Interviewer: What is the target, and where does the binder sit?

Designer: It is bS6, a protein of the small ribosomal subunit, from Bacillota. An 89-residue helical minibinder lies against its strands and the adjoining loops. All structures and outcomes here are computed predictions, not laboratory measurements.

Interviewer: The target sequence is: MTYESVIIFSPQLDEEALENAINRVQEVIKNGEGEIIKADRWGKRRLAYEIKDFTEGYYLLVEMNAPSSAVQELDRVLRISDDVIRHMIIRLNT

The starting binder is: MTKKEKGKKIIDILINKYGFDAEELYEHVAIFPGFDEDKSGTLEERSEELIEFISKFLDEGFLEEIEKKDSKEDAIDALKLYIDVKSRQ

Here is the predicted structure of the unmutated complex.
Amino acid sequence: MTYESVIIFSPQLDEEALENAINRVQEVIKNGEGEIIKADRWGKRRLAYEIKDFTEGYYLLVEMNAPSSAVQELDRVLRISDDVIRHMIIRLNT
Amino acid sequence: MTKKEKGKKIIDILINKYGFDAEELYEHVAIFPGFDEDKSGTLEERSEELIEFISKFLDEGFLEEIEKKDSKEDAIDALKLYIDVKSRQ
């Protein structure tokens, strides 16, 4: 199945923390036997609306081929991460 | 399902499942670049404008995602995040 994950990281992360957070996302996908098709770092962008008192965040878009179990684990990791202010995972048309 | 049919379905879900009205939805979407706000139109005309704008971005996976949200706020947040991302791609 092909999925797209939109991840917004806290703007309070410094460069090292952001890199580590992005690497963790990629490792979770790979450990679940997912293949990353594209990882697109948009950098710090203004949010369309305020989230948790933030007006900006670091955007990462990841397109992947992965089993549903890997997507469920990614969703779980993102939900509990203090570094992630918002995420969404969408199944793309096959 | 056509993109326009997906847009109508999203609006229907927001109104009937999550309790939005059309004016409220219009105001949420009017913040995005590329949406030409025309306050002189009738409610029906402005509703059609909203459907056309949202429909440009939709795929089947987003319909699945928005239906599983737990609250009105989560549902509109998901739509706005989706538009934000897709309008920039």

How do they meet?

Designer: Mainly through the binder's fifth helix. Its Leu81, Tyr82 and Val85 cover a hydrophobic patch formed by target Val6, Trp42, Leu61, Met88 and Ile90. Binder Glu64 and Lys86 form salt bridges with target Arg91 and Glu4, respectively. Each step alters the reference, meaning the best binder so far.

Interviewer: What do aspartate 77 to glutamate, alanine 78 to leucine, lysine 80 to leucine and arginine 88 to glutamine do to engagement?

Designer: They probably strengthen it, and this becomes the reference. Leu78 packs against target Met88, which alanine only grazed. Gln88 hydrogen-bonds to target Arg45, replacing a close approach of positive charges. Positions 77 and 80 stay against target Tyr49, though a backbone hydrogen bond goes. Fuller packing and less repulsion may explain the gain, but no substitution is isolated.

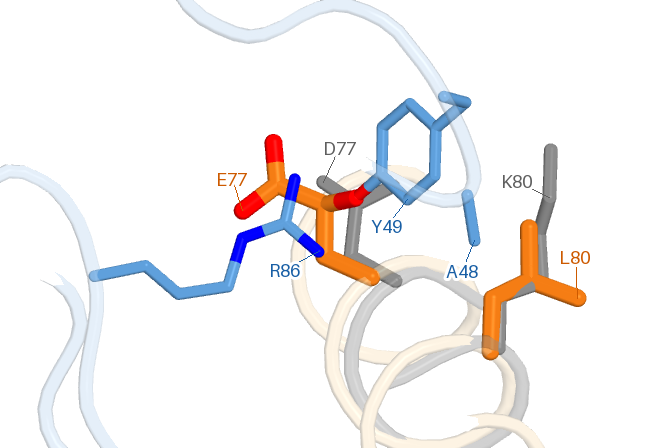
Aspartate 77 to glutamate and lysine 80 to leucine, old side chains gray and new orange, with target Ala48, Tyr49 and Arg86 in blue. Only one of the repeated predictions is pictured each time, with dashes for its possible hydrogen bonds; only those that persist from model to model count as bonds in the text.

Interviewer: How does isoleucine 31 to valine fare against the reference?

Designer: About equally in the prediction, so it is not kept. This loop isoleucine only brushes target Ala48, so the shorter valine has little contact to lose.

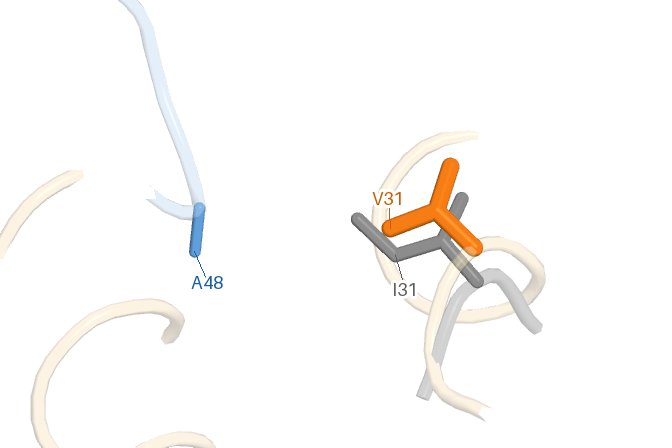
Isoleucine 31 to valine, with target Ala48.

Interviewer: Would aspartate 74 to glutamate make the binder better?

Designer: Probably not; predicted binding looks unchanged, and the reference stays. Neither acidic side chain makes lasting contact with the target from this spot on the fifth helix.

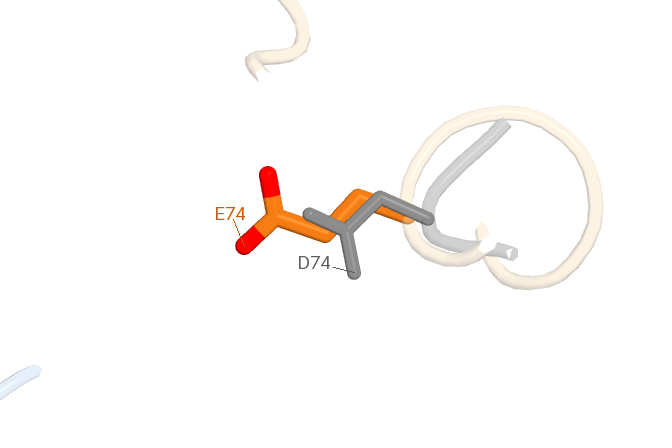
Aspartate 74 to glutamate, with no target residue close enough to draw.

Interviewer: Do glutamate 60 to proline, glutamate 67 to lysine and aspartate 74 to glutamate leave binding intact?

Designer: Yes, they improve predicted binding, and all are kept. Loop position 60 trades a backbone hydrogen bond to target Asn93 for packing along target Leu92, Asn93 and Thr94, while binder Asp59 also reaches Leu92. Positions 67 and 74 stay off the target. Proline may stiffen the loop in a suitable shape, though it is not tested alone.

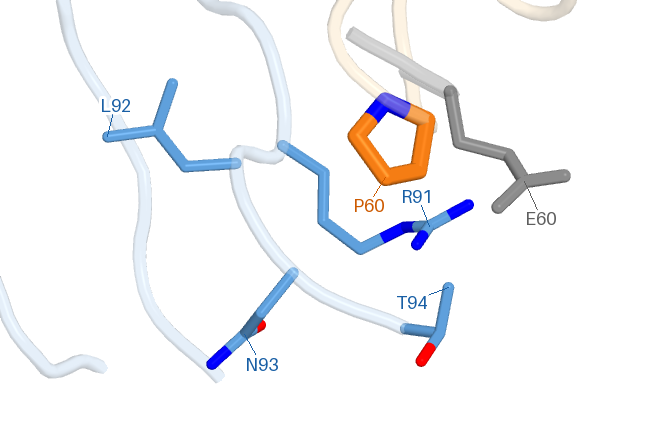
Glutamate 60 to proline, with target Leu92, Asn93 and Thr94.

Interviewer: Valine 85 to phenylalanine would impair recognition. True?

Designer: True, predicted recognition suffers greatly, so valine stays. It nestles among target Val6, Trp42 and Leu61. The ring additionally reaches target Glu4 and Met88, but binder Ile76, Leu81 and Gln89 lose packing. That suggests the bulk shifts the helix.

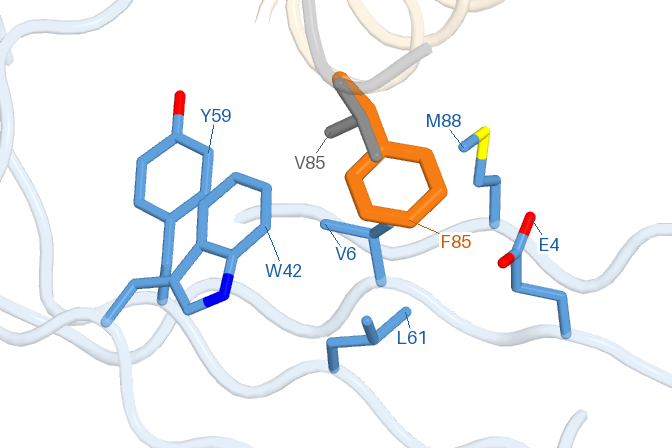
Valine 85 to phenylalanine, with target Val6, Trp42, Leu61 and Met88.

Interviewer: Do glutamate 64 to histidine, lysine 86 to aspartate and glutamine 89 to threonine reduce affinity?

Designer: Yes, predicted affinity falls sharply, and they are dropped. The old residues form salt bridges to target Arg91 and Glu4, and a hydrogen bond to Glu4. The variant cannot be placed reliably, so repulsion between its Asp86 and target Glu4 is only a guess.

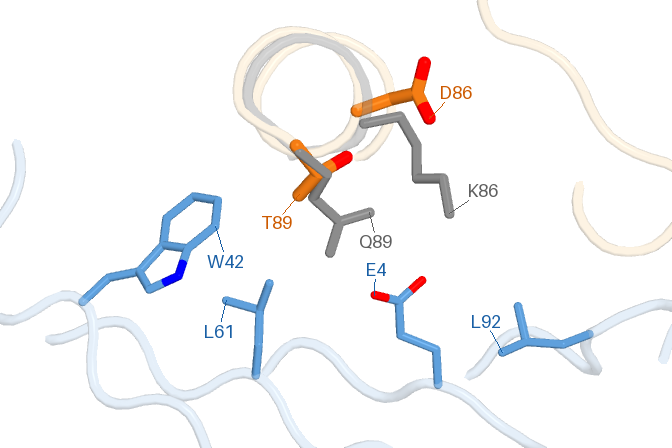
Glutamine 89 to threonine and lysine 86 to aspartate, with target Glu4 and Trp42.

Interviewer: What do you expect from phenylalanine 62 to isoleucine, glutamate 64 to phenylalanine, glutamate 65 to tyrosine and leucine 80 to tyrosine?

Designer: Much weaker predicted engagement, so the reference holds. Ile62 and Tyr80 keep their partners, and Tyr65 moves from target Ile90 to Met88 and Ile89. Phe64 gives up the salt bridge to target Arg91, and binder Pro60 and Leu81 lose some packing. The new rings apparently cannot compensate.

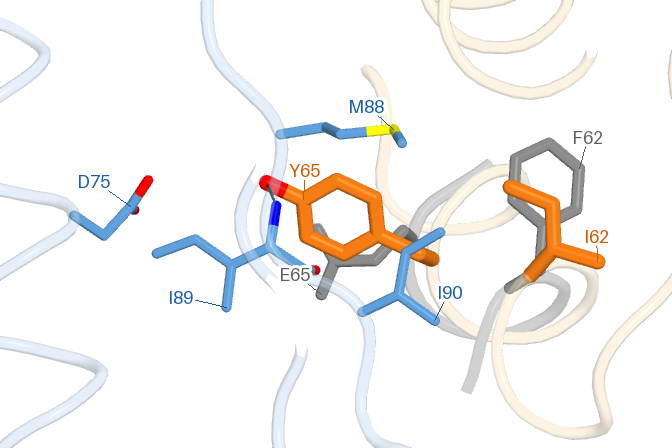
Glutamate 65 to tyrosine and phenylalanine 62 to isoleucine, with target Met88, Ile89 and Ile90.

Interviewer: How does a variant with leucine 78 to tyrosine, leucine 80 to methionine and valine 85 to tryptophan compare?

Designer: It is predicted to fare far worse and is discarded. Positions 78 and 80 keep their partners. Trp85 spreads over the strands but loses target Trp42, while binder Asp59 and Pro60 leave target Leu92. This echoes the suspected crowding by Phe85, though the other substitutions may contribute.

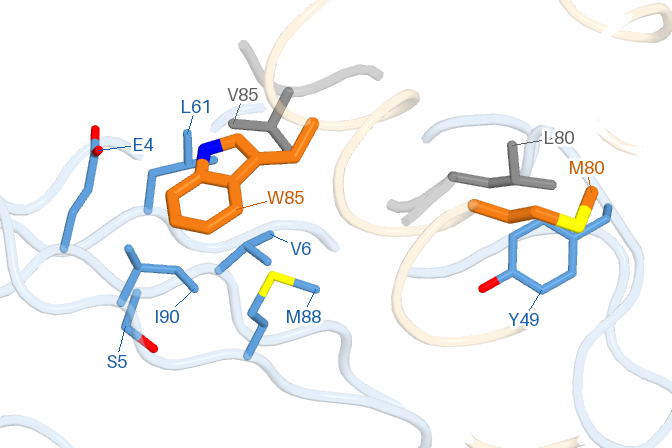
Valine 85 to tryptophan and leucine 80 to methionine, with target Val6, Tyr49 and Leu61.

Interviewer: Would leucine 81 to alanine, aspartate 84 to asparagine, lysine 86 to arginine and glutamine 88 to methionine help?

Designer: Probably not; modelled binding looks far worse, and none is kept. In the reference, Leu81 touches target Val6, Ile8, Arg86 and Met88, while Asp84, Lys86 and Gln88 make polar links to target Tyr59, Glu4 and Arg45. Alanine could leave a cavity, but there is no trustworthy complex to inspect.

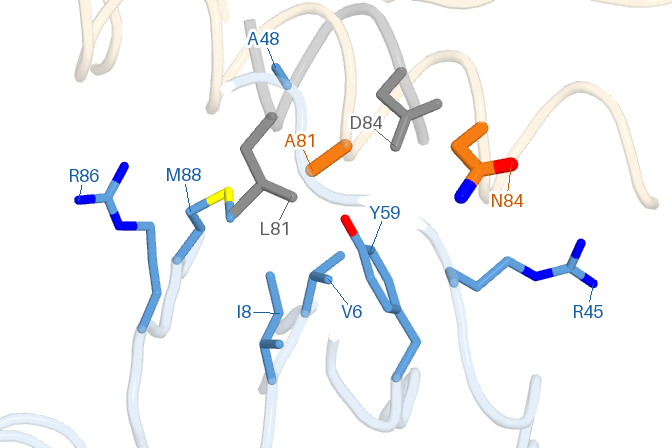
Leucine 81 to alanine and aspartate 84 to asparagine, with target Val6, Ile8, Tyr59 and Met88.

Interviewer: Does binding survive isoleucine 76 to arginine, glutamate 77 to proline, tyrosine 82 to phenylalanine and lysine 86 to glutamate?

Designer: It is predicted to be badly impaired, so the reference stands. The original residues engage target Tyr49, Arg86, Met88, Ile90 and Glu4; the variant's placement is uncertain. Proline may distort the fifth helix, and Glu86 may repel target Glu4.

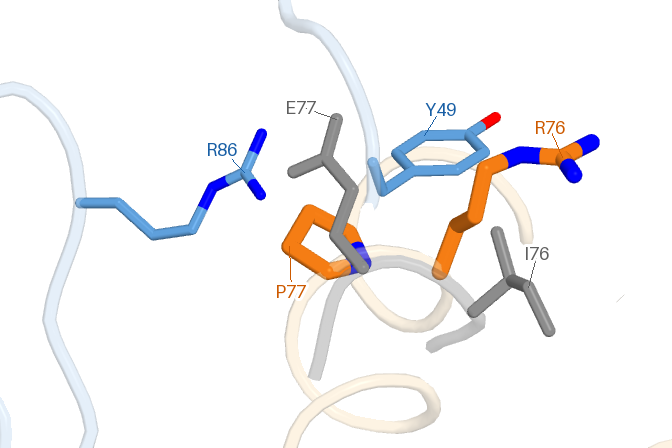
Glutamate 77 to proline and isoleucine 76 to arginine, laid onto the earlier design's pose, with target Tyr49 and Arg86.

Interviewer: Histidine 28 to phenylalanine, proline 60 to serine, glutamate 65 to aspartate and glutamine 89 to arginine would impair recognition. Is that so?

Designer: Yes, severely in the prediction, and they are set aside. Ser60 merely grazes the target loop that proline packed along, Phe28 leaves target Tyr49, and binder Glu64 loses its salt bridge. Asp65 still touches target Ile90. Arg89 gains a salt bridge to target Glu4, seemingly too little in return.

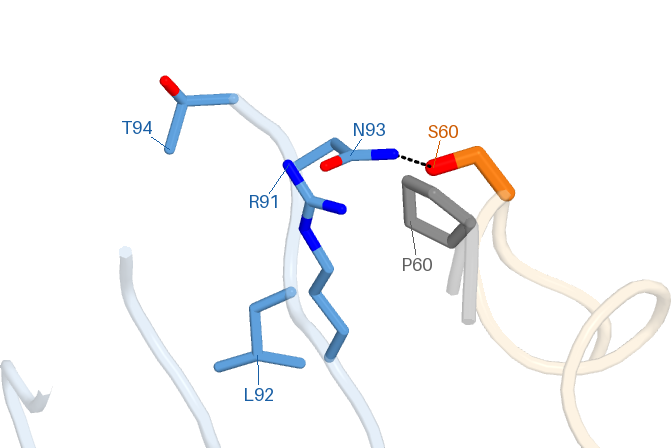
Proline 60 to serine, with target Leu92, Asn93 and Thr94.

Interviewer: Do isoleucine 31 to valine, leucine 78 to phenylalanine and tyrosine 82 to leucine lower affinity?

Designer: Yes, computed affinity drops steeply, so none carries forward. Phe78 reaches target Ile90, but binder positions 82 and 62 both lose it. Since Val31 alone is neutral, moving the aromatic ring along the helix is the likelier cause.

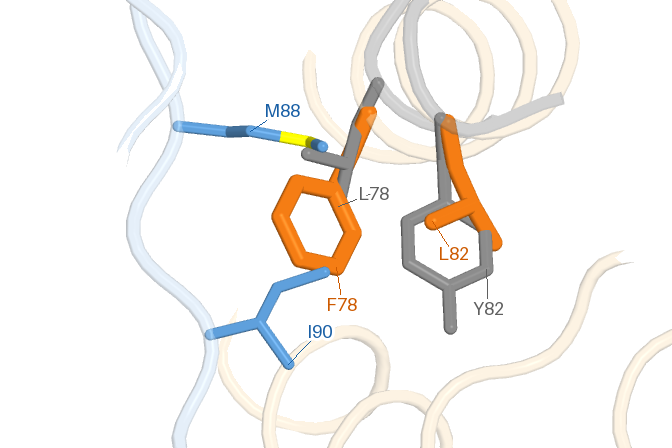
Tyrosine 82 to leucine and leucine 78 to phenylalanine, with target Met88 and Ile90.

Interviewer: What follows from phenylalanine 32 to aspartate, aspartate 59 to glutamine and leucine 80 to lysine?

Designer: Much weaker engagement is expected, and the reference remains. Asp32 loses the ring's contact with target Ala48. Gln59 exchanges target Ile90 for a hydrogen bond to Asn93's backbone. Lys80 still touches target Tyr49, but binder His28 and Ile76 no longer do. Added charge may suit that loop poorly.

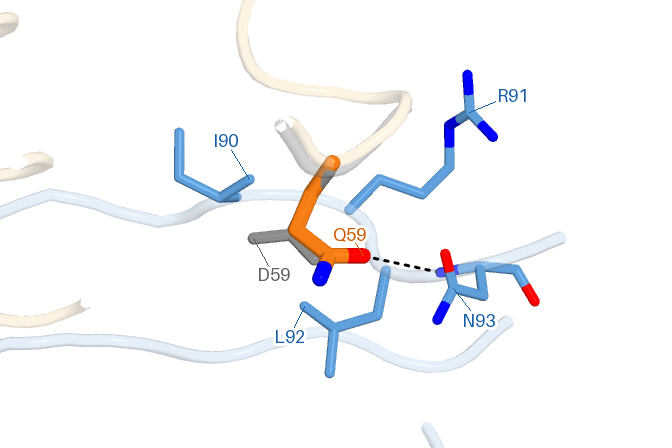
Aspartate 59 to glutamine, with target Ile90, Leu92 and Asn93.

Interviewer: How does lysine 56 to serine fare?

Designer: Better in the prediction, making it the reference. Neither residue, on the third helix, has a stable target contact, and binder Gln88 even slips off target Trp42. The contacts do not explain this gain.

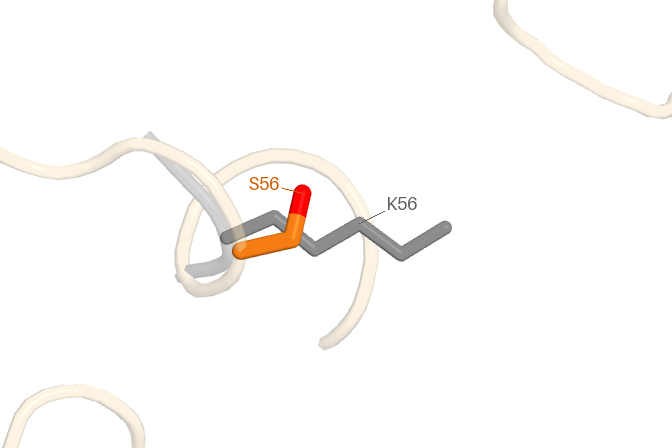
Lysine 56 to serine, with no target residue near enough to show.

Interviewer: Would isoleucine 31 to valine, glutamate 64 to glutamine, aspartate 84 to tyrosine and glutamine 89 to tryptophan improve it?

Designer: Probably not; predicted binding looks worse, and they are dropped. Gln64 loses the salt bridge to target Arg91. Tyr84 reduces the bridge with target Arg45 to a hydrogen bond and no longer hydrogen-bonds to target Tyr59. Trp89 leaves target Trp42, and Val31 makes no lasting contact. Lost charge pairing plausibly contributes.

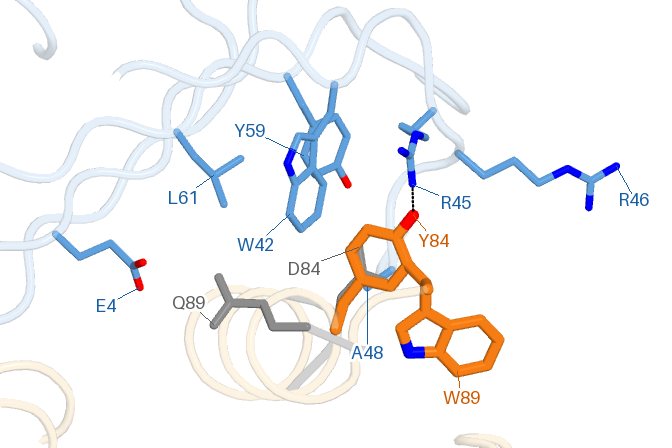
Aspartate 84 to tyrosine and glutamine 89 to tryptophan, with target Trp42, Arg45 and Tyr59.

Interviewer: Is binding intact after isoleucine 15 to valine, isoleucine 31 to valine and arginine 46 to lysine?

Designer: Yes, essentially untouched as modelled, so the reference stays. These conservative substitutions involve little or no target contact. Elsewhere, binder Gln88 regains target Trp42, while binder Lys86 loses its bridge to target Glu4.

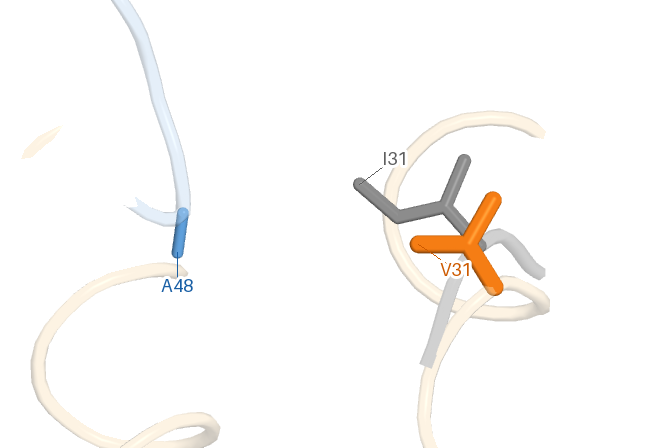
Isoleucine 31 to valine, beside target Ala48.

Interviewer: Alanine 30 to serine, leucine 43 to lysine and glutamate 49 to alanine would impair recognition. True?

Designer: Not true; predicted recognition improves, and all join the reference. These positions, on the second and third helices, have no steady contact before or after. Binder Gln88 and Lys86 shift just as in the preceding neutral step, so the contacts leave the gain unexplained.

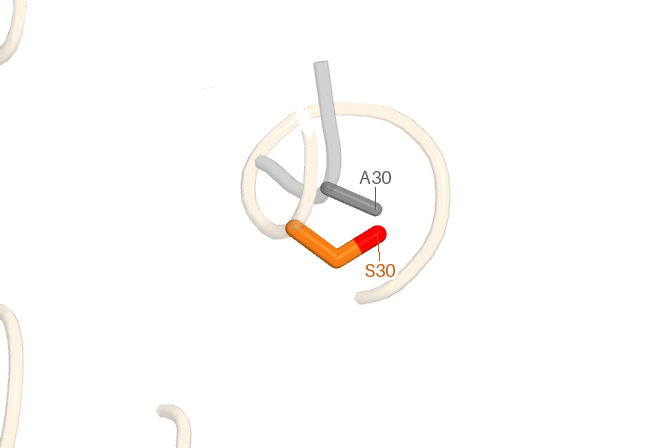
Alanine 30 to serine, with no target residue within drawing range.

Interviewer: Do glutamate 77 to glutamine, leucine 78 to methionine and valine 85 to tryptophan reduce affinity?

Designer: Yes, predicted affinity decreases greatly, and they are rejected. Gln77 turns a salt bridge with target Arg86 into a hydrogen bond, while Met78 keeps target Met88. Trp85 again spreads out and loses target Trp42, and polar links to target Arg91 and Tyr59 break. Crowding is again a reasonable suspicion.

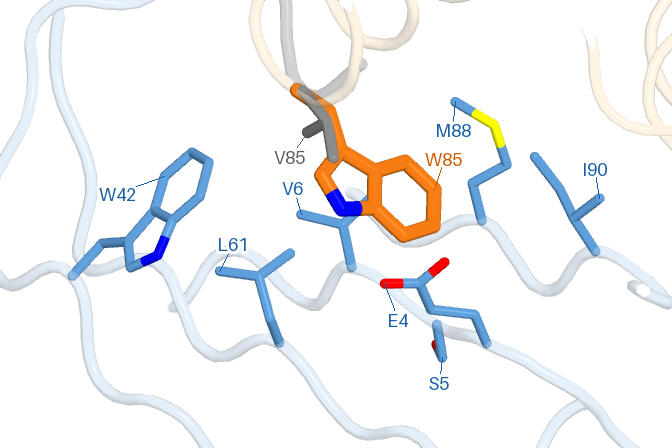
Valine 85 to tryptophan, with target Val6, Trp42, Leu61 and Met88.

Interviewer: Which design is best overall?

Designer: The reference carrying Ser30, Lys43, Ala49, Ser56, Pro60, Lys67, Glu74, Glu77, Leu78, Leu80 and Gln88. It is predicted to be far better than the start, with a confidently modelled interface.

Its sequence is: MTKKEKGKKIIDILINKYGFDAEELYEHVSIFPGFDEDKSGTKEERSEALIEFISSFLDPGFLEEIKKKDSKEEAIELLLLYIDVKSQQ

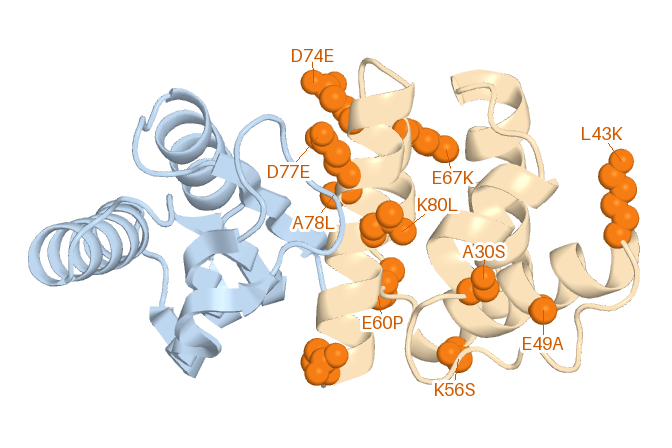
The whole final complex, target pale blue and binder pale orange, with side chains that differ from the start as orange spheres.

Interviewer: What does this target want from a binder?

Designer: The predictions favor a helix with closely fitted hydrophobic side chains: binder Leu78, Leu81, Tyr82 and Val85 over target Val6, Ile8, Trp42, Met88 and Ile90. On the flanks, they favor nonpolar Phe32, Ile76 and Leu80 against target Ala48 and Tyr49, and Pro60 against target Leu92 and Asn93. Acidic binder residues at 64, 77 and 84 pair with target Arg91, Arg86 and Arg45, with neutral glutamines at binder 88 and 89 against target Trp42. The salt bridge from binder Lys86 appears dispensable, although both variants with an acid there fare far worse.

The clearest thing to avoid is an aromatic ring at binder position 85. The predictions also disfavor combinations that shrink Leu81 or Tyr82, remove those paired acids, replace Pro60 or put proline in the fifth helix, though each of those lessons rests on grouped substitutions.